The target was the protein LuxT from the Vibrio harveyi group.

Target sequence: SNADGRIFKMFIEHLEFEKGLDAFSQSWIKALEDSEFLAILRLLFHHIVTSESAHEFAANGIDRLYKMVESQFGSGGDKELEWLIGRSLIQMSK

Starting nanobody (VHH), numbered sequentially along the chain: EVQLVESGGGVVQPGGSLRLSCVASRISDDLFFMAWYRQTPGNQRDWLATIKGPIKISYADSVKGRFTVSRDNAKNTVYLQMNSLRPEDTALYYCRDFVNDYWGQGTLVTVSS

Predicted starting complex, target first:
């Protein structure tokens, strides 16, 4: 019913969940070289930190991603996801 | 409530073939990120194959070249075509909706000589 679902699907298409946590991390790091993936990340960060009208969409996307990662990898996945998000932000600051 | 129902399991001789089906109960699902797993007694579920988005398909090394995953959105169904079956493929086979973390009940495949 909305573009949120399509954007989320576009985002997770870049990521590998099925082959283990290390493969997931490497797929994220590789995805940081992709302009589509970066554009989606910039949009998510912008909406979350500015509390704009699209904040709920961005927060829901992050929540869904955490649920997928936790379900697949457990608490180690949660830590890795947080590290990847932080690393992504640092890379974008350069 | 979304339900995934696997079918197509059965008894087959080594070298034989089976096609498993996984039907999703809700028509609004697009089966975007679906996977097949199998489980033997006393072990964790092993990932076998994934179909993600329109074109991304991945296989575990143990089944690559022998198993093929496909999706028919018109029938709300994901398939696992299993060829060149071996006794070690004997297991309970599950489908999974990866995004929503739903699992089917499983369908039993027995490969016996």

All structures and outcomes were computed, not measured, with each effect judged by comparing predicted interfaces.

The first design, D30G+F98L, was predicted to impair binding severely relative to its parent, the starting nanobody. In the parent, D30 in CDR1 formed a salt bridge with target K9, and F98 in CDR3 rested against target F17 and Q72. Glycine removed the charge and leucine replaced the aromatic ring. The variant could not be placed reliably on the target, and either loss may have been responsible.

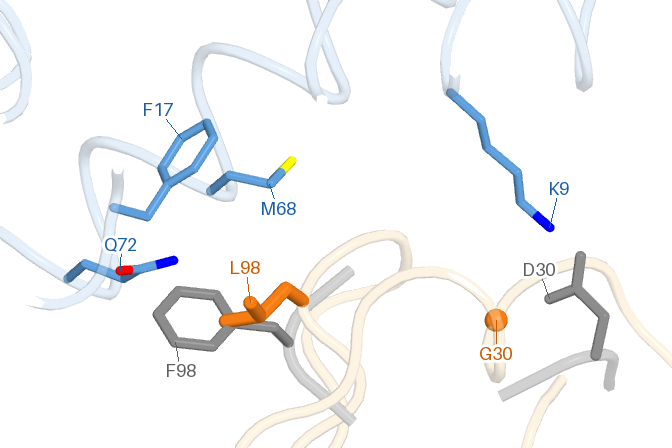
D30G+F98L near target K9, F17, M68 and Q72, with old side chains in gray, new ones in orange and target residues in blue. In every panel, a dashed line is a polar contact in that particular model; the text counts only contacts that most of the models share.

With F33L+F98I, predicted binding was far weaker. The parent's F33, in CDR1, lay against target F17 and M68, so the edits took away both rings that met F17. Leucine and isoleucine are hydrophobic too, but smaller and differently shaped, and together they may have covered this patch poorly. No dependable model of the complex emerged to confirm that.

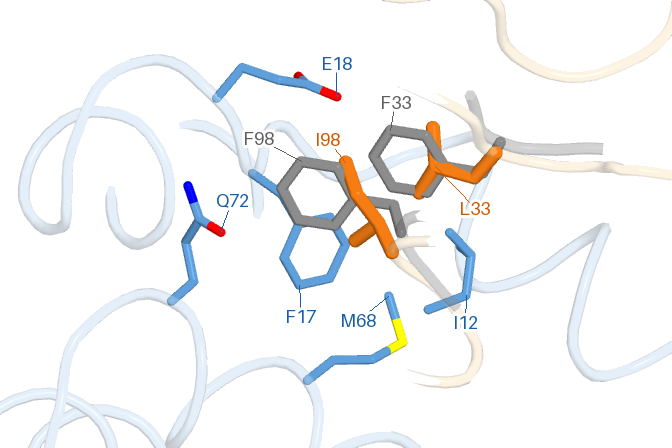
F33L+F98I beside target F17, E18, M68 and Q72.

F33I+P54R was computed to be highly unfavorable. Binder position 33 again lost the ring that met target F17 and M68, while P54 in CDR2, which only grazed target E13, became a long, positive arginine. An arginine near a glutamate can look attractive, but the binding mode became uncertain and gave no evidence of such a pair.

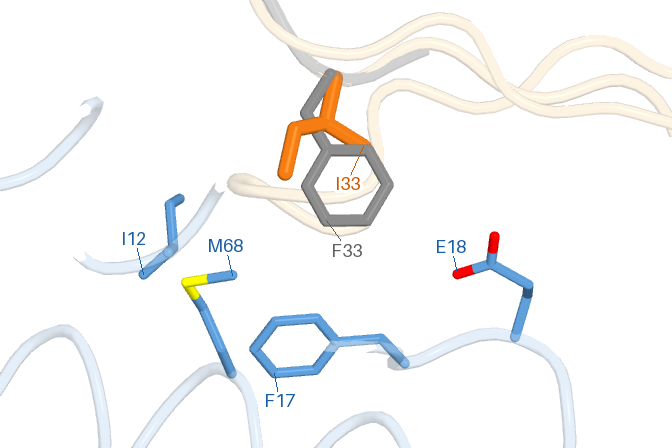
F33I among target I12, F17, E18 and M68.

The next design, T50Y+R96Y+F98T, was expected to hurt badly. In the parent, T50 in CDR2 sat against target E18, and R96 in CDR3 hydrogen-bonded to target S71 and Q72, close to where the binder's F98 packed. Two bulky tyrosines and a small threonine reshaped all these contact points at once. With no reliable pose, crowding could not be told apart from lost bonds or packing.

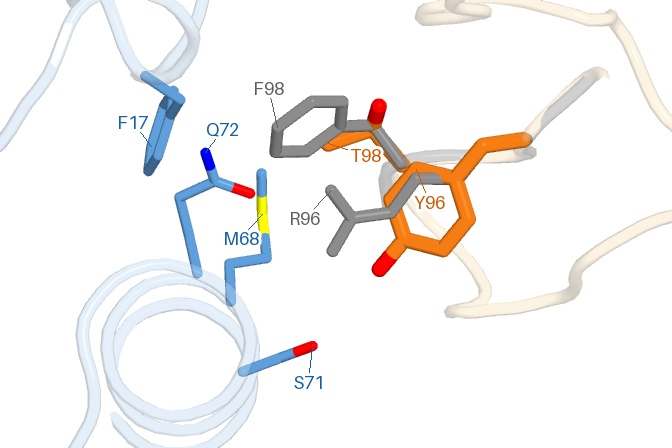
R96Y+F98T laid onto the parent's pose, with target F17, M68, S71 and Q72.

K52Y+G53Y, both in CDR2, was predicted to be very harmful. The binder's K52 had donated hydrogen bonds to the backbone of target I12 and L15, where a helix gives way to a loop, and its G53 had lightly touched target E13. A lysine's amino group suits exposed carbonyl oxygens at a helix end. Tyrosine probably could not copy that arrangement, and a second ring may not have fitted in place of glycine, though the variant's own contacts were unresolved.

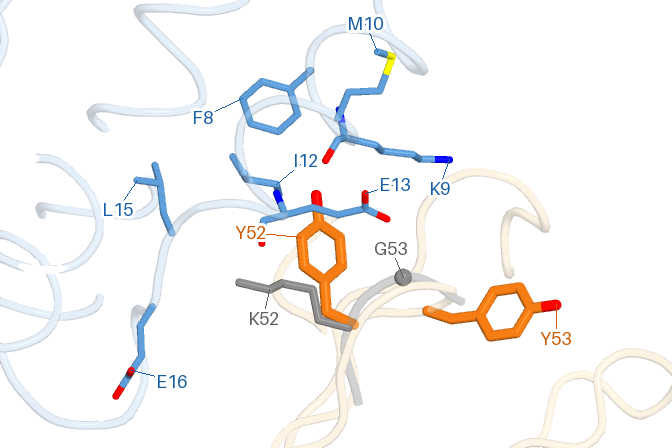
K52Y+G53Y superimposed on the parent's pose, near target I12, E13, L15 and E16.

P54A+I55D+F98I was predicted to improve binding and became the new parent. The binder's I98 kept the contact with target F17, added one with E18 and hydrogen-bonded through its backbone to Q72. In CDR2, A54 still only brushed target E13, and position 55 made no lasting contact before or after. Nearby, the binder gathered around target E18: F33 packed against it, T50 hydrogen-bonded to it and Y37 bonded to its backbone. These gains apparently outweighed the loss of F33's contact with target M68 and K52's bond to target I12. No single edit could be credited, but position 98 evidently did not always need a ring.

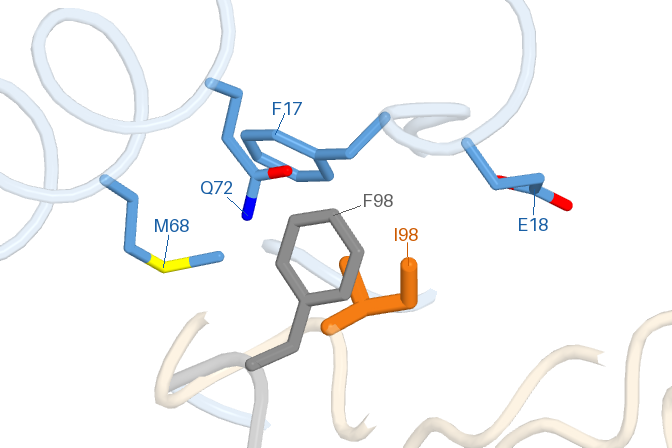
F98I with target F17, E18, M68 and Q72.

On this parent, A35H+V99I made predicted binding much weaker. A35 in CDR1 had been just within reach of target E18, and V99 in CDR3 had skimmed target I12, R64 and M68. Both edits added bulk, and the complex no longer settled into a trustworthy arrangement. One possible lesson is that a light contact need not mean spare room.

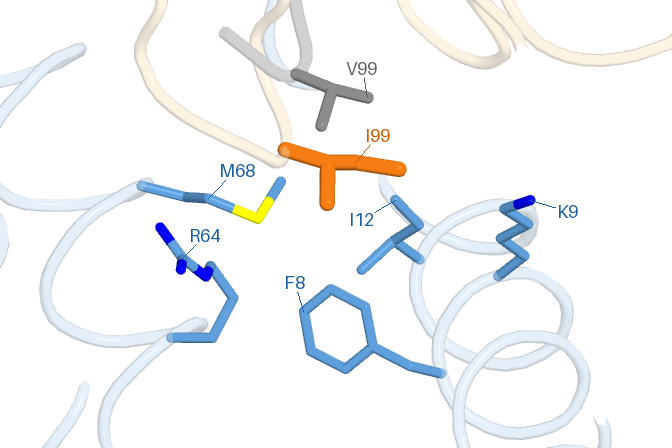
V99I near target I12, R64 and M68.

K56Y+I98K was computed to be favorable, and both edits were carried forward. In CDR2, K56 had bonded to the backbone of target E13, whereas Y56 lay against target E16 and E18 and hydrogen-bonded to E16. The binder's K98 formed a salt bridge with target E18 and a hydrogen bond to Q72. A positive charge and a hydrogen-bonding ring both plausibly suited this acidic loop. Elsewhere, binder F33 and K52 regained target M68 and I12, respectively, and the backbone of binder A54 bonded to target E13. In exchange, binder F33 and Y37 let go of target E18, and framework W47 of target K19.

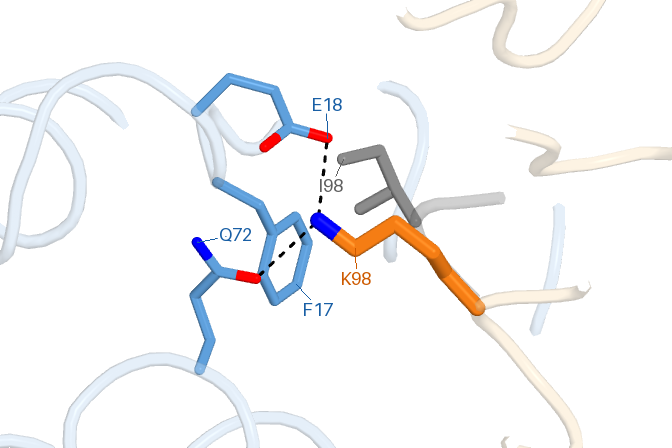
I98K beside target F17, E18 and Q72.

Adding S58E+N100Y was expected to help, and this design became the parent. Both original residues had scarcely reached the target. E58 in CDR2 now packed against target K19 and formed a salt bridge with it, while Y100 in CDR3 leaned on target R64. The binder's V99 also gained a backbone hydrogen bond to R64 and packing against target M68. The larger side chains seemed to turn near misses into useful contacts, although their separate contributions were unknown.

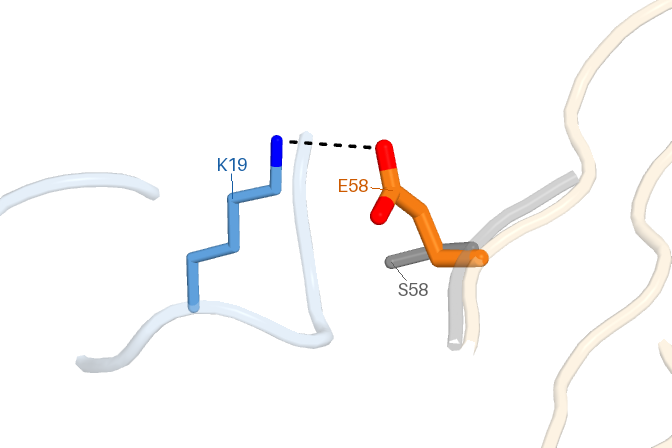
S58E next to target K19.

Y56K+Y100D was predicted to impair binding greatly. Binder K56 returned to the backbone of target E13, giving up the tyrosine's contacts with E16 and E18. Binder E58 lost target K19 and sat near the like-charged target E16, and A54 lost its backbone bond. Both D100 and D29 of the binder formed salt bridges with target R64, yet these new charge pairs apparently could not make up for what was lost.

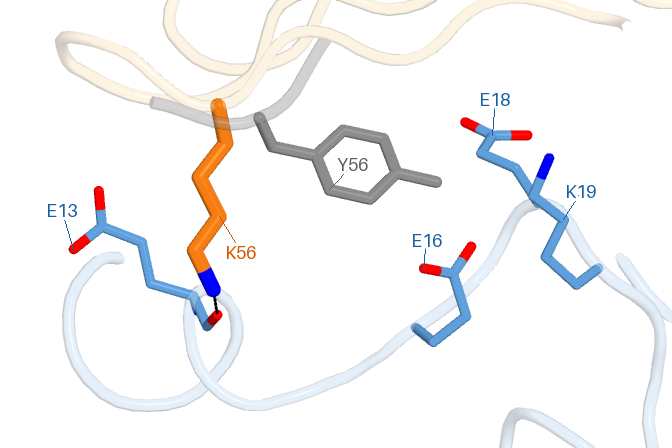
Y56K with target E13, E16, E18 and K19.

Predicted binding also fell steeply with Y56F+Y100N. Lacking the hydroxyl, binder F56 made no hydrogen bond to target E16 and only grazed E16 and E18, while N100 had no stable partner. The binder also lost E58's packing against target K19 and V99's backbone bond to target R64. This suggested that the tyrosines helped to position their neighbors, without showing which mattered more.

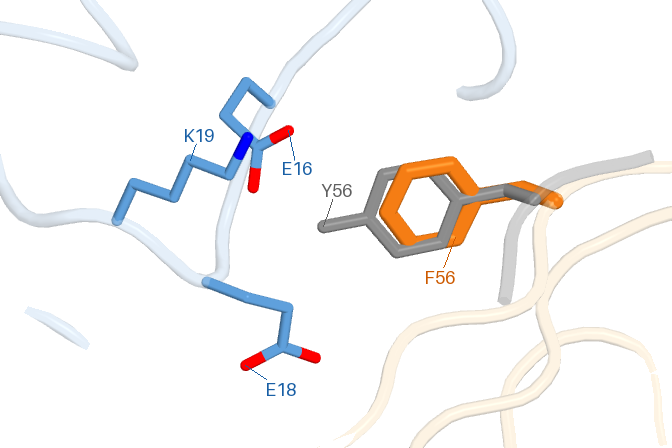
Y56F near target E16, E18 and K19.

T50L+G53D was computed to be strongly unfavorable. Leucine could not supply the hydrogen bond that binder T50 made to target E18, and aspartate put a negative charge where binder G53 had been close to target E13. Either a lost bond or repulsion from this acidic surface would be a reasonable explanation, but the predicted pose was too uncertain to decide.

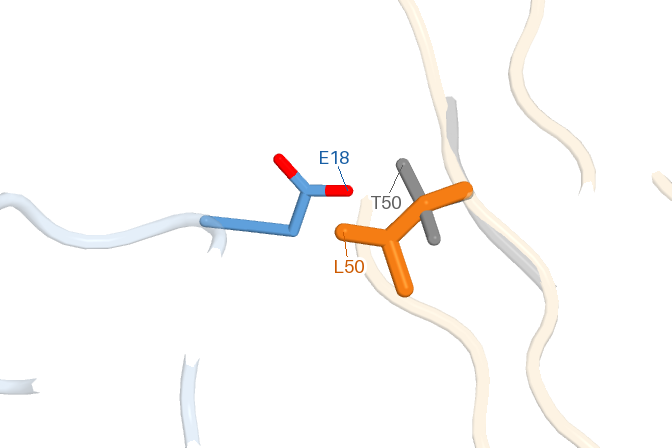
T50L laid onto the parent's pose beside target E18.

The pair F32L+Y56D was expected to hurt considerably. In the parent, F32 in CDR1 spread across K9, I12 and E13 on a target helix, and leucine offered less surface for that role. Aspartate at binder position 56 removed a ring and brought negative charge toward target E16 and E18, which probably repelled it. No convincing complex was obtained.

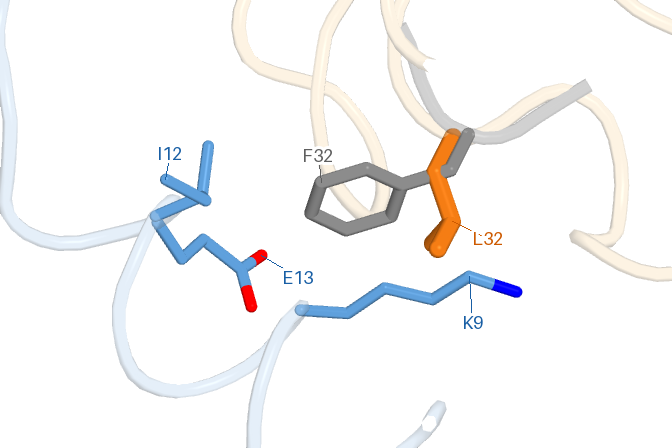
F32L overlaid on the parent's pose, with target K9, I12 and E13.

F32Y+Y56D was likewise predicted to be very harmful. This time binder position 32 kept a ring for target K9, I12 and E13, but the binder still found no secure placement. The shared Y56D was the simplest suspect. It was never tested alone, however, so the extra hydroxyl at position 32 could not be called harmless.

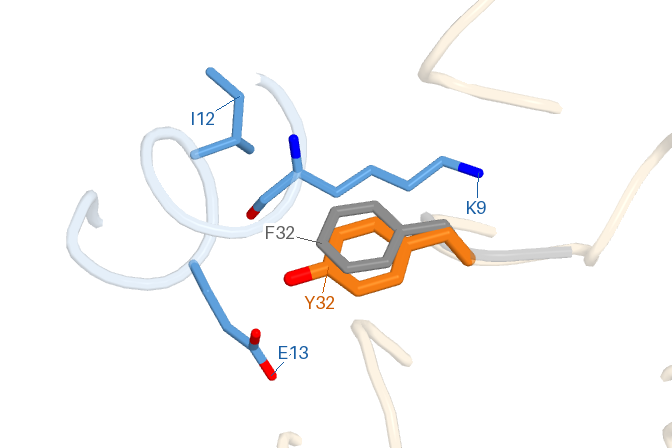
F32Y placed on the parent's pose near target K9, I12 and E13.

For F33I+G53N, predicted binding was much weaker. The binder lost the ring that touched target F17 and M68 and gained a side chain near target E13, leaving its orientation in doubt. Every design that altered F33 or G53 had fared poorly, consistent with a need for aromatic packing at one and for glycine's small size or flexibility at the other, though other edits were always present.

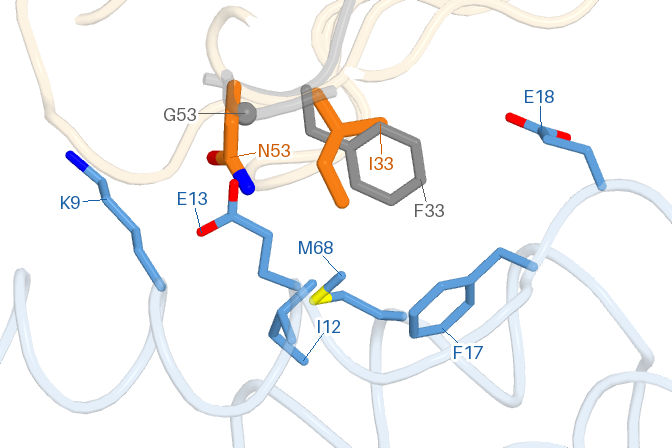
F33I+G53N laid onto the parent's pose, among target I12, E13, F17 and M68.

F32P+Y56F+K98L was predicted to impair binding heavily. The edits stripped the binder of the ring lying across target K9, I12 and E13, the hydroxyl bonded to target E16 and the charge paired with target E18. Proline may also have distorted CDR1. The new contacts could not be read with confidence, so the damage could not be apportioned.

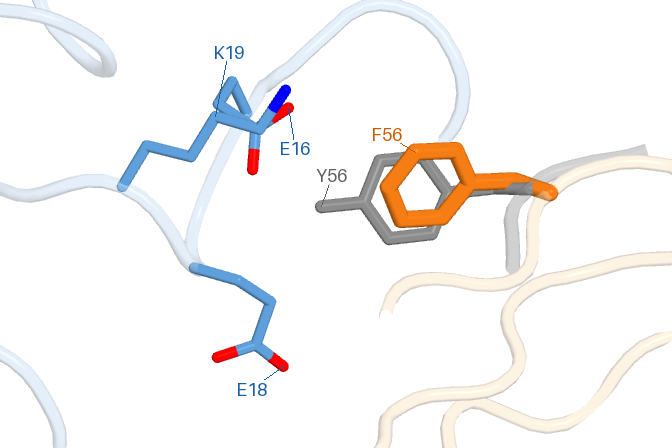
Y56F superimposed on the parent's pose, with target E16, E18 and K19.

K98R+V99F+Y100F was computed to be unfavorable. Binder R98 preserved the salt bridge with target E18 and the hydrogen bond to Q72, but not lysine's packing against E18. F99 kept valine's contacts and also reached target F8 and K9, while F100 hardly met target R64. The larger residue at 99 may have shifted its CDR3 neighbors, although the contacts did not clearly explain the net loss.

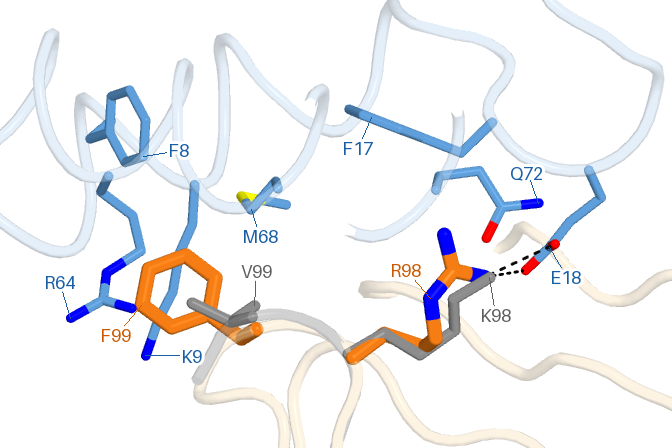
K98R+V99F among target F8, K9, E18, R64, M68 and Q72.

T50Y+Y100P was expected to hurt severely. A large ring replaced the compact binder threonine that had hydrogen-bonded to target E18, and proline removed the ring resting on target R64 while restricting the CDR3 backbone. Crowding or a change in loop shape may have followed, but no reliable pose was available to show either.

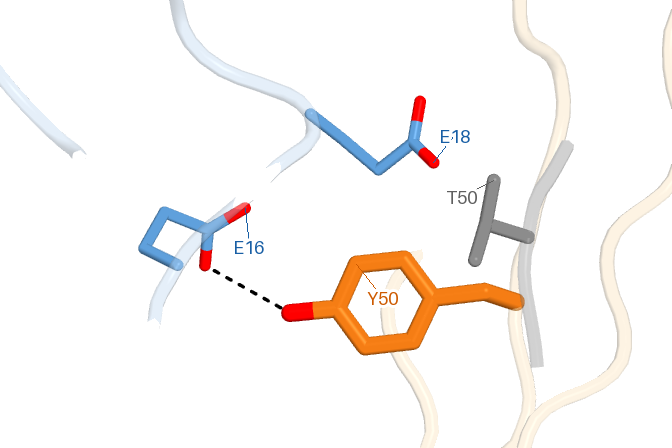
T50Y beside target E16 and E18.

The best design overall carried P54A+I55D+K56Y+S58E+F98K+N100Y. Its interface was modelled with confidence, and its predicted binding was far stronger than that of the starting nanobody.

Final sequence: EVQLVESGGGVVQPGGSLRLSCVASRISDDLFFMAWYRQTPGNQRDWLATIKGADYIEYADSVKGRFTVSRDNAKNTVYLQMNSLRPEDTALYYCRDKVYDYWGQGTLVTVSS

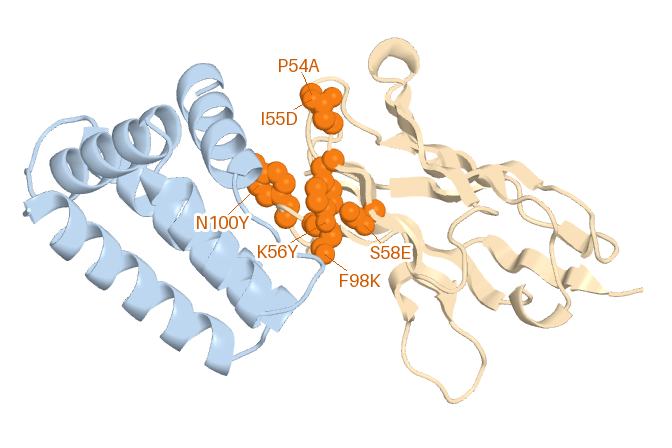
The whole final complex, with the target in pale blue, the binder in pale orange and side chains that differ from the start as orange spheres.

The predictions favored a binder that matched the target's loop from E16 to K19 with polar and charged partners. On the binder, that meant a small hydrogen-bonding T50 and a positive K98 for target E18, supported by packing from W47, a tyrosine at 56 for target E16, and a negative E58 for target K19. Toward the target's first helix and its end, they favored keeping binder D30 paired with K9, an aromatic F32 across K9, I12 and E13, and K52 bonded to the backbone. Binder F33 and V99 supplied hydrophobic cover for target F17 and M68, Y100 packed against target R64, and R96 and D101 hydrogen-bonded to target S71.

The predictions disfavored designs that removed the rings at binder positions 32 or 33, enlarged positions 35, 50, 53 or 99, placed aspartate at 53 or 56 near the target's glutamates, or gave up the tyrosines at 56 and 100. Because edits always came in groups, these preferences were inferred from combinations. An extra salt bridge or a wider hydrophobic contact was not enough to improve predicted binding in the designs that also loosened those tyrosine contacts.